# Reshaping a nanobody against prephenate dehydratase

The surface covered by this binder was a patchwork of helices, strands and loops, with exposed hydrophobic side chains lying among polar groups and open stretches of backbone. It belonged to the prephenate dehydratase domain of a Mycobacterium prephenate dehydratase, and the binder was a 119-residue nanobody. Every structure and binding outcome here was predicted by computer rather than measured.

Target sequence: RIAYLGPQGTFTESALLQMISGAMVPGGDADDTAVTPVPTDSTPAGLEAVRSGAADYACVPIENSIEGSVLPTLDSLAVGAPLQIFAELTLAVSFSIVVRPDHDGDVGTVAAFPVAAAQVRRWLAEHLPAAQLVPAHSNAAAAADVAGGRADAGISTALAAERYGLRSLAAGVVDEPNARTRFVLVGR

Starting nanobody: QLQLVESGGGLVQAGGSLRLSCTASGRNYSMGWFRQGPGKEREFVALIMSYDGSTYYADSVKGRFTISRDNAKNTLYLQMNSLKSEDTAVYYCAALPYDADTKTDYTYWGKGTRVTVSS

Residues are numbered sequentially along each chain, without an antibody scheme. At the start, the nanobody's long third loop laid Y98 against target I66, E67 and Q119, D101 against target F11 and N139, and Y108 against target L71 and P72. Each step made its replacements in the best design so far.

Step 1. The binding prediction for D99N with D101H was essentially no change. In the third loop, N99 still touched target T181 but lost the hydrogen bond to it. H101 stayed against target T10 and F11 and kept its backbone bond to target N139, while giving up the aspartate's other hydrogen bonds. Neither negative charge seemed indispensable, and the starting design stayed.

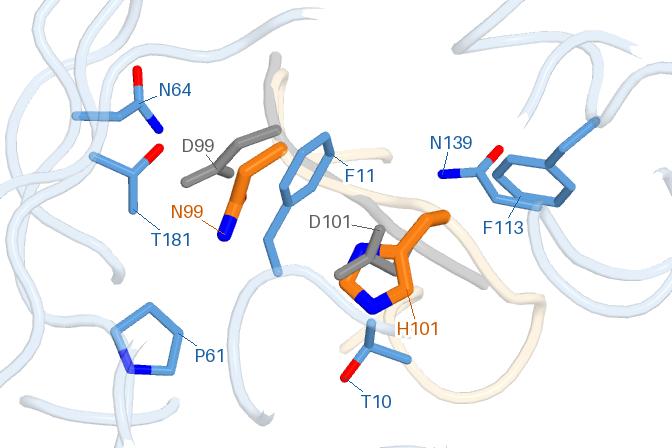
D101H and D99N near target F11, N139 and T181, with old side chains gray, new ones orange and target residues blue. In every panel, a dashed line is a polar contact in that particular model; the description keeps to bonds found in a majority of the models.

Step 2. Introduced into the binder, Y98W and Y108L left predicted affinity about the same. The larger W98 added a hydrogen bond to target N64 and lost the side-chain bond to target Q119. L108, lacking a hydroxyl, gave up bonds to target L71 and D75 and touched only P72. Gains and losses may have cancelled, and neither replacement was kept.

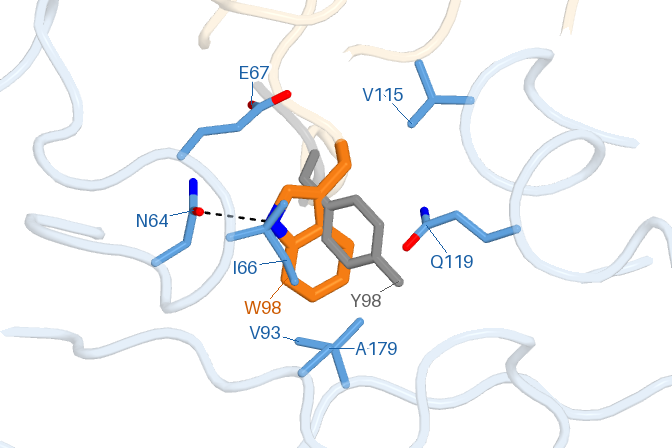
Y98W among target N64, I66, E67 and Q119.

Step 3. D99L and T102S, compared with the best design so far, produced equivalent modelled binding. L99 traded a hydrogen bond to target T181 for wider packing that reached target F11, V93 and F183, plausible neighbors for a hydrophobic side chain. S102 rested on target S138 as the threonine had. The pair was set aside.

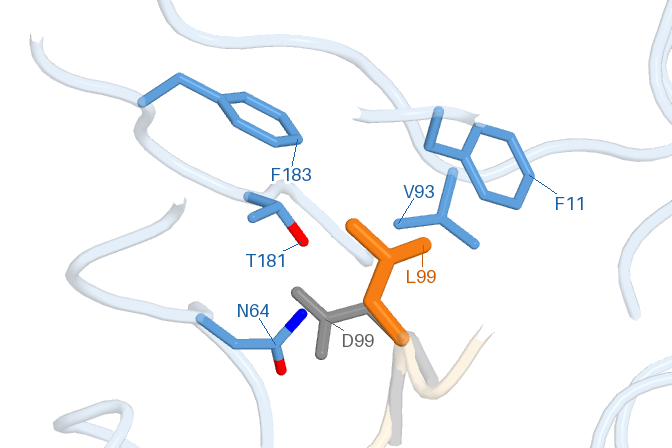
D99L beside target F11, V93, T181 and F183.

Step 4. For the variant with D52Y and Y106F, predicted affinity was far lower. Binder D52 had formed a salt bridge with target R121, and binder Y106 a hydrogen bond with target T12. The new side chains could make neither link, but the nanobody could not be placed reliably, so the cause remained uncertain. Both were dropped.

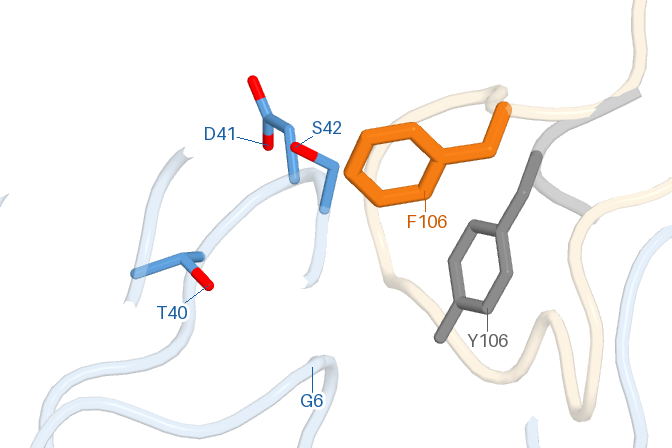
Y106F near target T40, D41 and S42, with the old binder laid onto the new pose.

Step 5. The computed verdict on Y56W, Y98H and A100Y was a loss. W56 spread over the patch around target P114 but gave up a hydrogen bond to target R121. The smaller H98 no longer reached target V93 or A179, while Y100 pressed against target F113, V115 and Q119. Binder Y29 also lost its hold on target S69 and L71. The added bulk may have shifted the fit, and the trio was discarded.

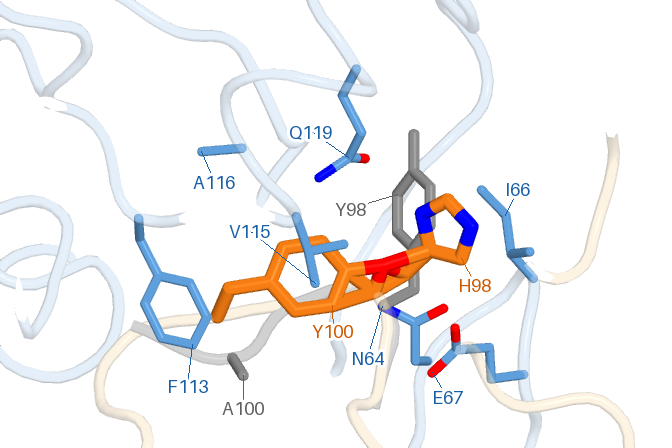
Y98H and A100Y near target E67, F113, V115 and Q119.

Step 6. Placed in the binder, D101E and K103I improved predicted affinity. The longer E101 preserved the aspartate's contacts with target T10, F11 and N139. I103 stayed on target F113 and added both packing and a backbone-to-backbone hydrogen bond with target H137. An uncharged, hydrophobic side chain may suit those rings better than lysine, although the replacements were not tested separately. Both were carried forward.

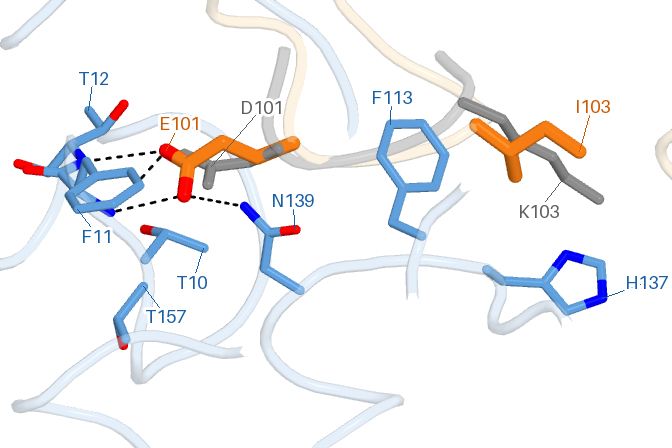
D101E and K103I with target F11, F113, H137 and N139.

Step 7. Y98W, D99L and T102S together produced predicted binding equivalent to that of the best design so far. W98 kept the hydrogen bonds to target E67 and Q119 but lost touch with A179. L99 settled against target P61, N64 and V70, which the aspartate had only grazed, and S102 remained on target S138. The extra packing brought no clear benefit, so none was kept.

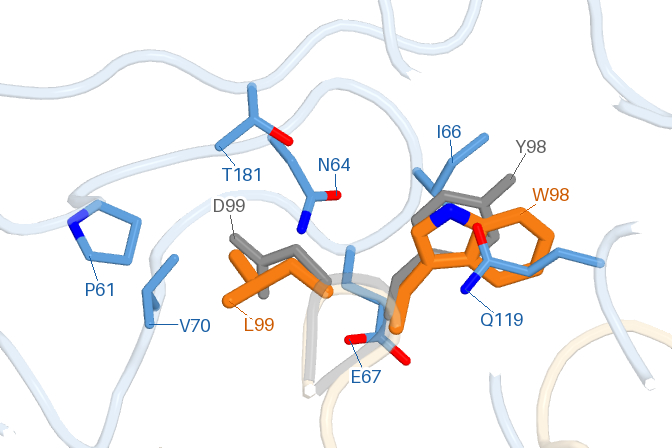
Y98W and D99L near target P61, N64, E67 and Q119.

Step 8. With R27K and Y106F, modelled affinity appeared about the same. In the nanobody's first loop, K27 bonded to the backbone of target E67 and S69 as arginine had, though it no longer lay against L71. F106 exchanged its predecessor's contacts with target T12 and P61 for packing on F113. The hydroxyl at binder position 106 thus seemed dispensable here. The pair was not adopted.

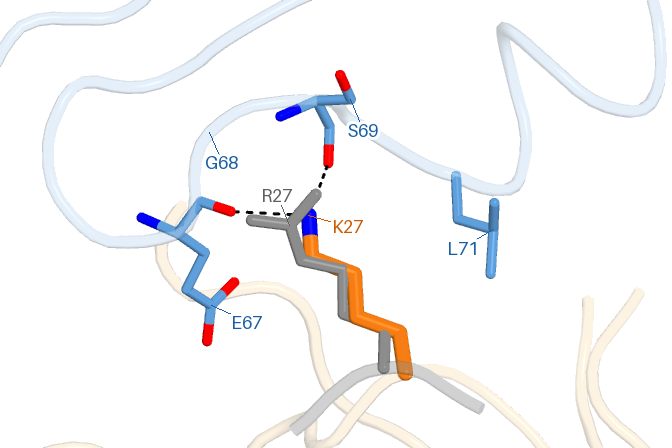
R27K beside target E67, S69 and L71.

Step 9. The prediction for S50N with Y98R was no real change in binding. N50 took over the serine's hydrogen bond to target E67. R98 stayed against target I66, E67 and Q119, left A179, and reached N64 and E176. Its length and positive charge, near two glutamates, may have made up for the missing ring. Neither replacement went forward.

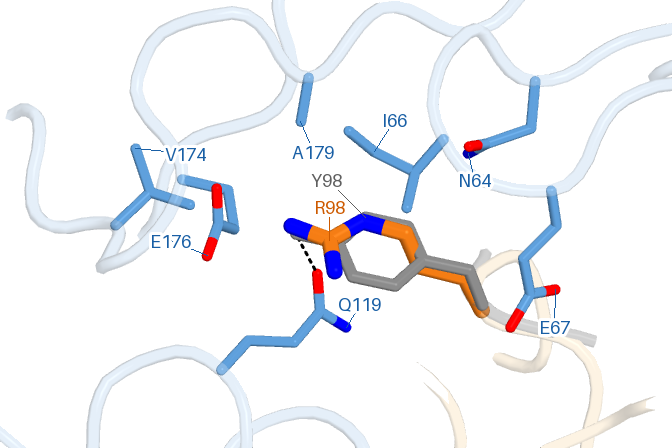
Y98R among target I66, E67, Q119 and E176.

Step 10. Introduced together, R27Y and E101F severely compromised predicted affinity. Binder R27 had bonded to the backbone of target E67 and S69, and binder E101 to target F11 and N139. Bulky rings at both polar sites may have disrupted the fit, but no trustworthy arrangement of the complex emerged to show how. Both were discarded.

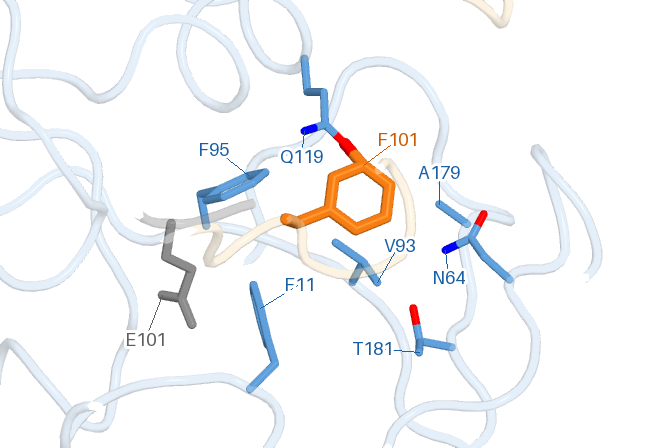
E101F near target F11, V93 and F95, with the old binder laid onto the new pose.

Step 11. S30T, Y98W and D99L produced looser predicted binding than the best design so far. T30 formed a hydrogen bond to target E67, W98 extended to target N64 and V93, and L99 met target P61, T181 and F183. Against that, binder position 98 lost its backbone bond to target Q119, and binder I103 its packing on target H137. These mixed changes did not clearly explain the decline, and the set was dropped.

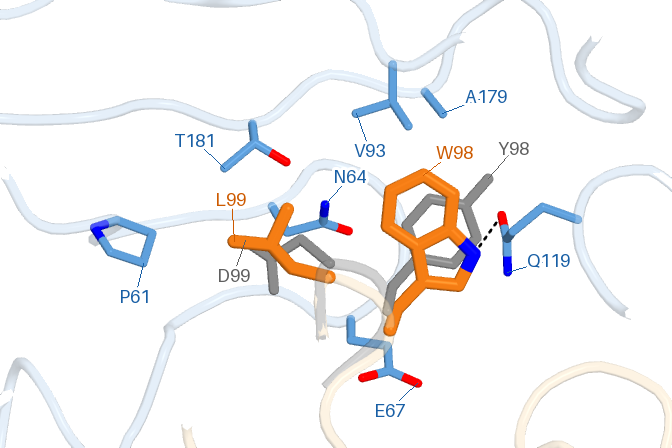
Y98W and D99L with target P61, N64, V93 and T181.

Step 12. The variant with L96Y and E101D seemed to have much the same computed affinity. Y96 touched target V115 but lost the leucine's contact with F113. D101 made the same contacts as the glutamate, suggesting that either acid could serve. That hinted, without proof, that K103I had mattered more in step 6. The best design so far stood.

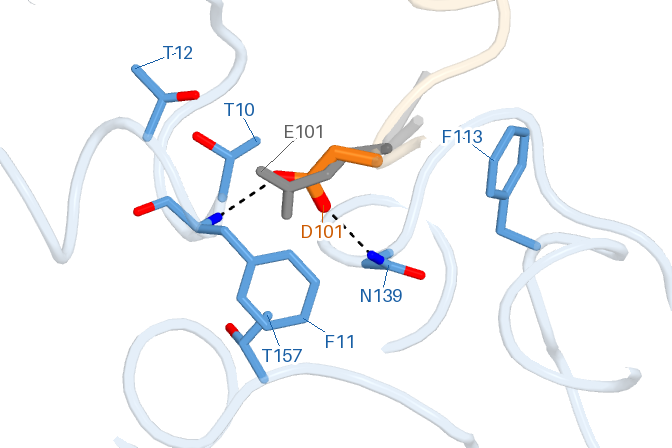
E101D beside target T10, F11 and N139.

Step 13. The binding prediction for M49L with I103M was a gain. L49 sat on target A118 as methionine had, and M103 retained the packing on target F113 and H137, along with the backbone bond. Elsewhere, binder Y51 reached target E176 and binder S54 bonded to target R121. The reshaped hydrophobic side chains may have seated the nanobody better, though their own contacts did not explain the gain. Both were carried forward.

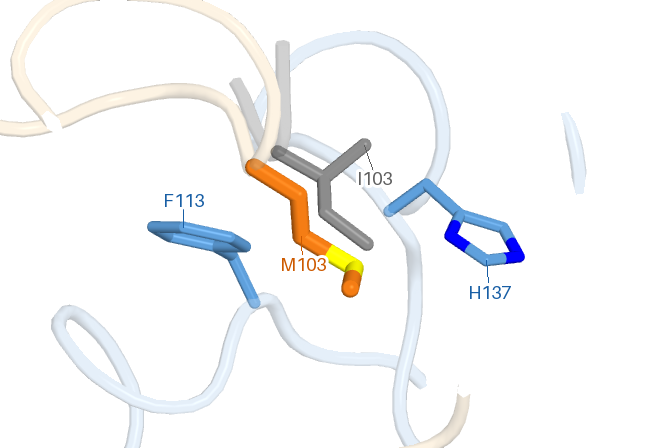
I103M against target F113 and H137.

Step 14. Built into the binder, L47V and D99S reduced predicted affinity. The shorter V47 lost the leucine's contact with target V115 and only brushed P114 and A118. S99 likewise withdrew from target N64 and T181. Trimming both side chains probably left the interface less well filled, though either could have been responsible. Neither was kept.

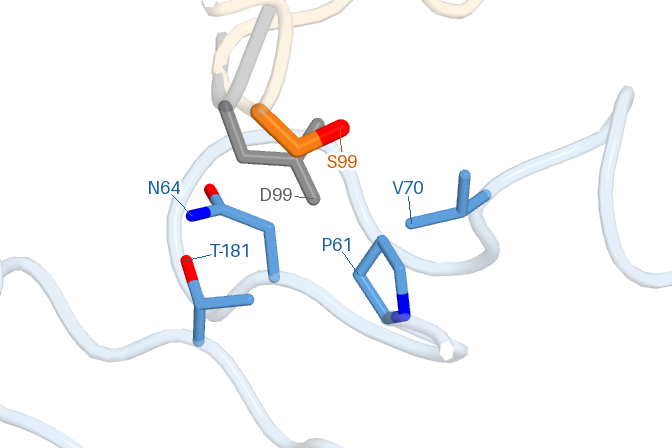
D99S near target P61, N64, V70 and T181.

Step 15. S30T, Y56V and Y98W, compared with the best design so far, produced slightly tighter modelled binding. T30 kept the serine's hydrogen bonds to target E67, and V56 stayed on target A117 and A118 while releasing L133. W98 gained packing on target V93 but lost the hydrogen bond to Q119. Binder E101 also picked up a bond to target T12. The small benefit could not be assigned to any one replacement, and all three were carried forward.

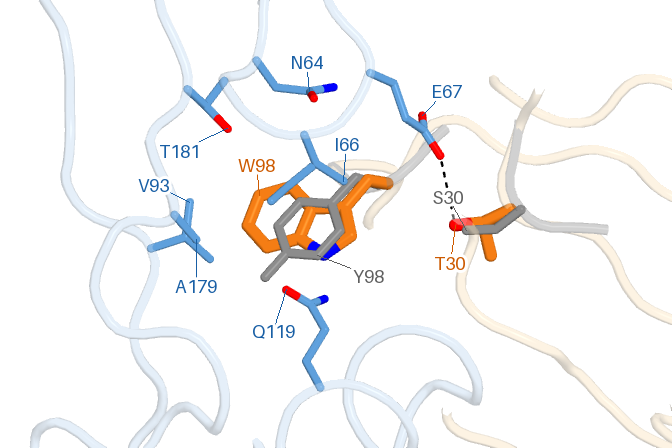
Y98W and S30T with target I66, E67, V93 and Q119.

Step 16. For the variant with T102S and T107I, expected affinity was about the same. Without the threonine's methyl group, S102 stayed on target S138 but no longer touched P7. Binder position 107 made no consistent contact with the target before or after, which may explain its tolerance. The pair was set aside.

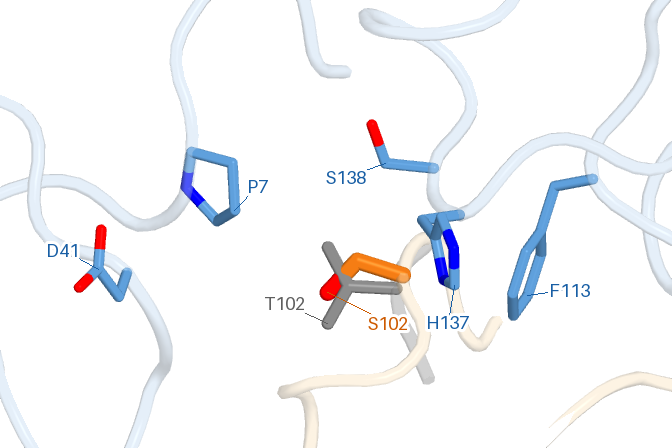
T102S near target P7, H137 and S138.

Step 17. The computed verdict on L96N with W98K was a large loss. N96, like the leucine, only skimmed the target. K98 held on to target I66, E67 and Q119 but lost V93 and A179, and binder R27 and Y29 lost contacts with target E67. Since arginine had been tolerated at position 98, positive charge alone was an unlikely cause. Lysine's slimmer shape or the new polarity at 96 may have mattered, and both replacements were dropped.

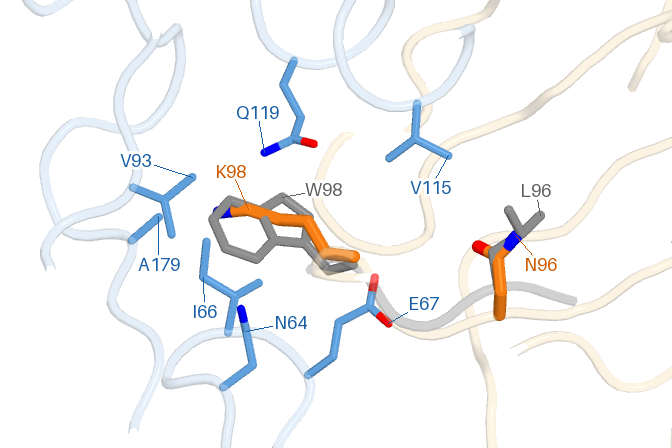
W98K and L96N among target E67, V93, V115 and A179.

Step 18. Introduced into the binder, T30R and Y106L sharply lowered predicted affinity. R30 formed a salt bridge with target E67, but the threonine's hydrogen bonds disappeared, as did contacts from binder R27 and Y29 to that same residue. L106 stayed on target P61 and P72 and gained L5, but lost T43. Crowding in the first loop, the missing ring at 106, or both may have outweighed the salt bridge. Neither was kept.

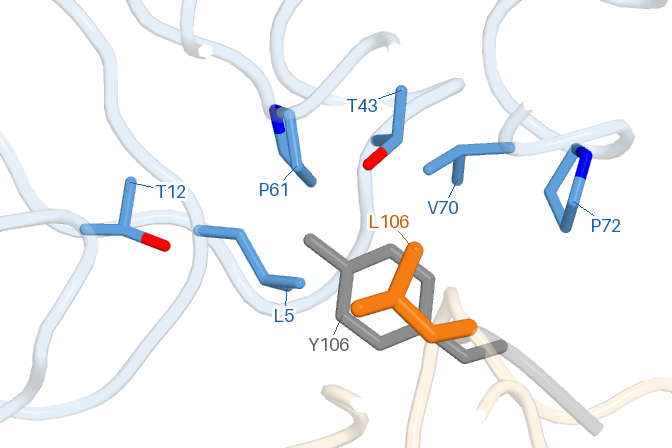
Y106L near target L5, T43, P61 and P72.

The best design overall came from step 15 and differed from the start by S30T, M49L, Y56V, Y98W, D101E and K103M. Its predicted binding was far better than the starting nanobody's, and its interface was modelled with moderate confidence.

Final nanobody: QLQLVESGGGLVQAGGSLRLSCTASGRNYTMGWFRQGPGKEREFVALILSYDGSTVYADSVKGRFTISRDNAKNTLYLQMNSLKSEDTAVYYCAALPWDAETMTDYTYWGKGTRVTVSS

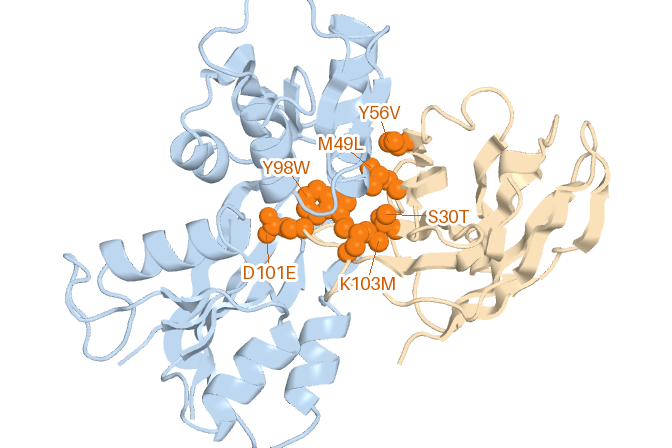
The whole final complex, with the target pale blue, the binder pale orange and side chains that differ from the start as orange spheres.

The predictions favored a binder whose third loop carried much of the interface. Binder position 98 suited a large side chain with a flat group (tryptophan, tyrosine or arginine) against target I66, E67 and Q119. Position 101 suited a hydrogen-bonding residue beside target F11 and N139, with either acid serving. The improved designs had a hydrophobic residue at binder 103, next to target H137, and retained an aromatic ring at binder 106.

Outside that loop, the favored designs met target E67 with a long basic residue at binder 27 and small polar ones at 30 and 50, and covered target V115 and A118 with leucines at binder 47 and 49. The changes to avoid came in combinations, so individual blame stayed uncertain. The predictions went against rings at both 27 and 101, shortening both 47 and 99, tyrosine at 52 with phenylalanine at 106, asparagine at 96 with lysine at 98, and arginine at 30 with leucine at 106.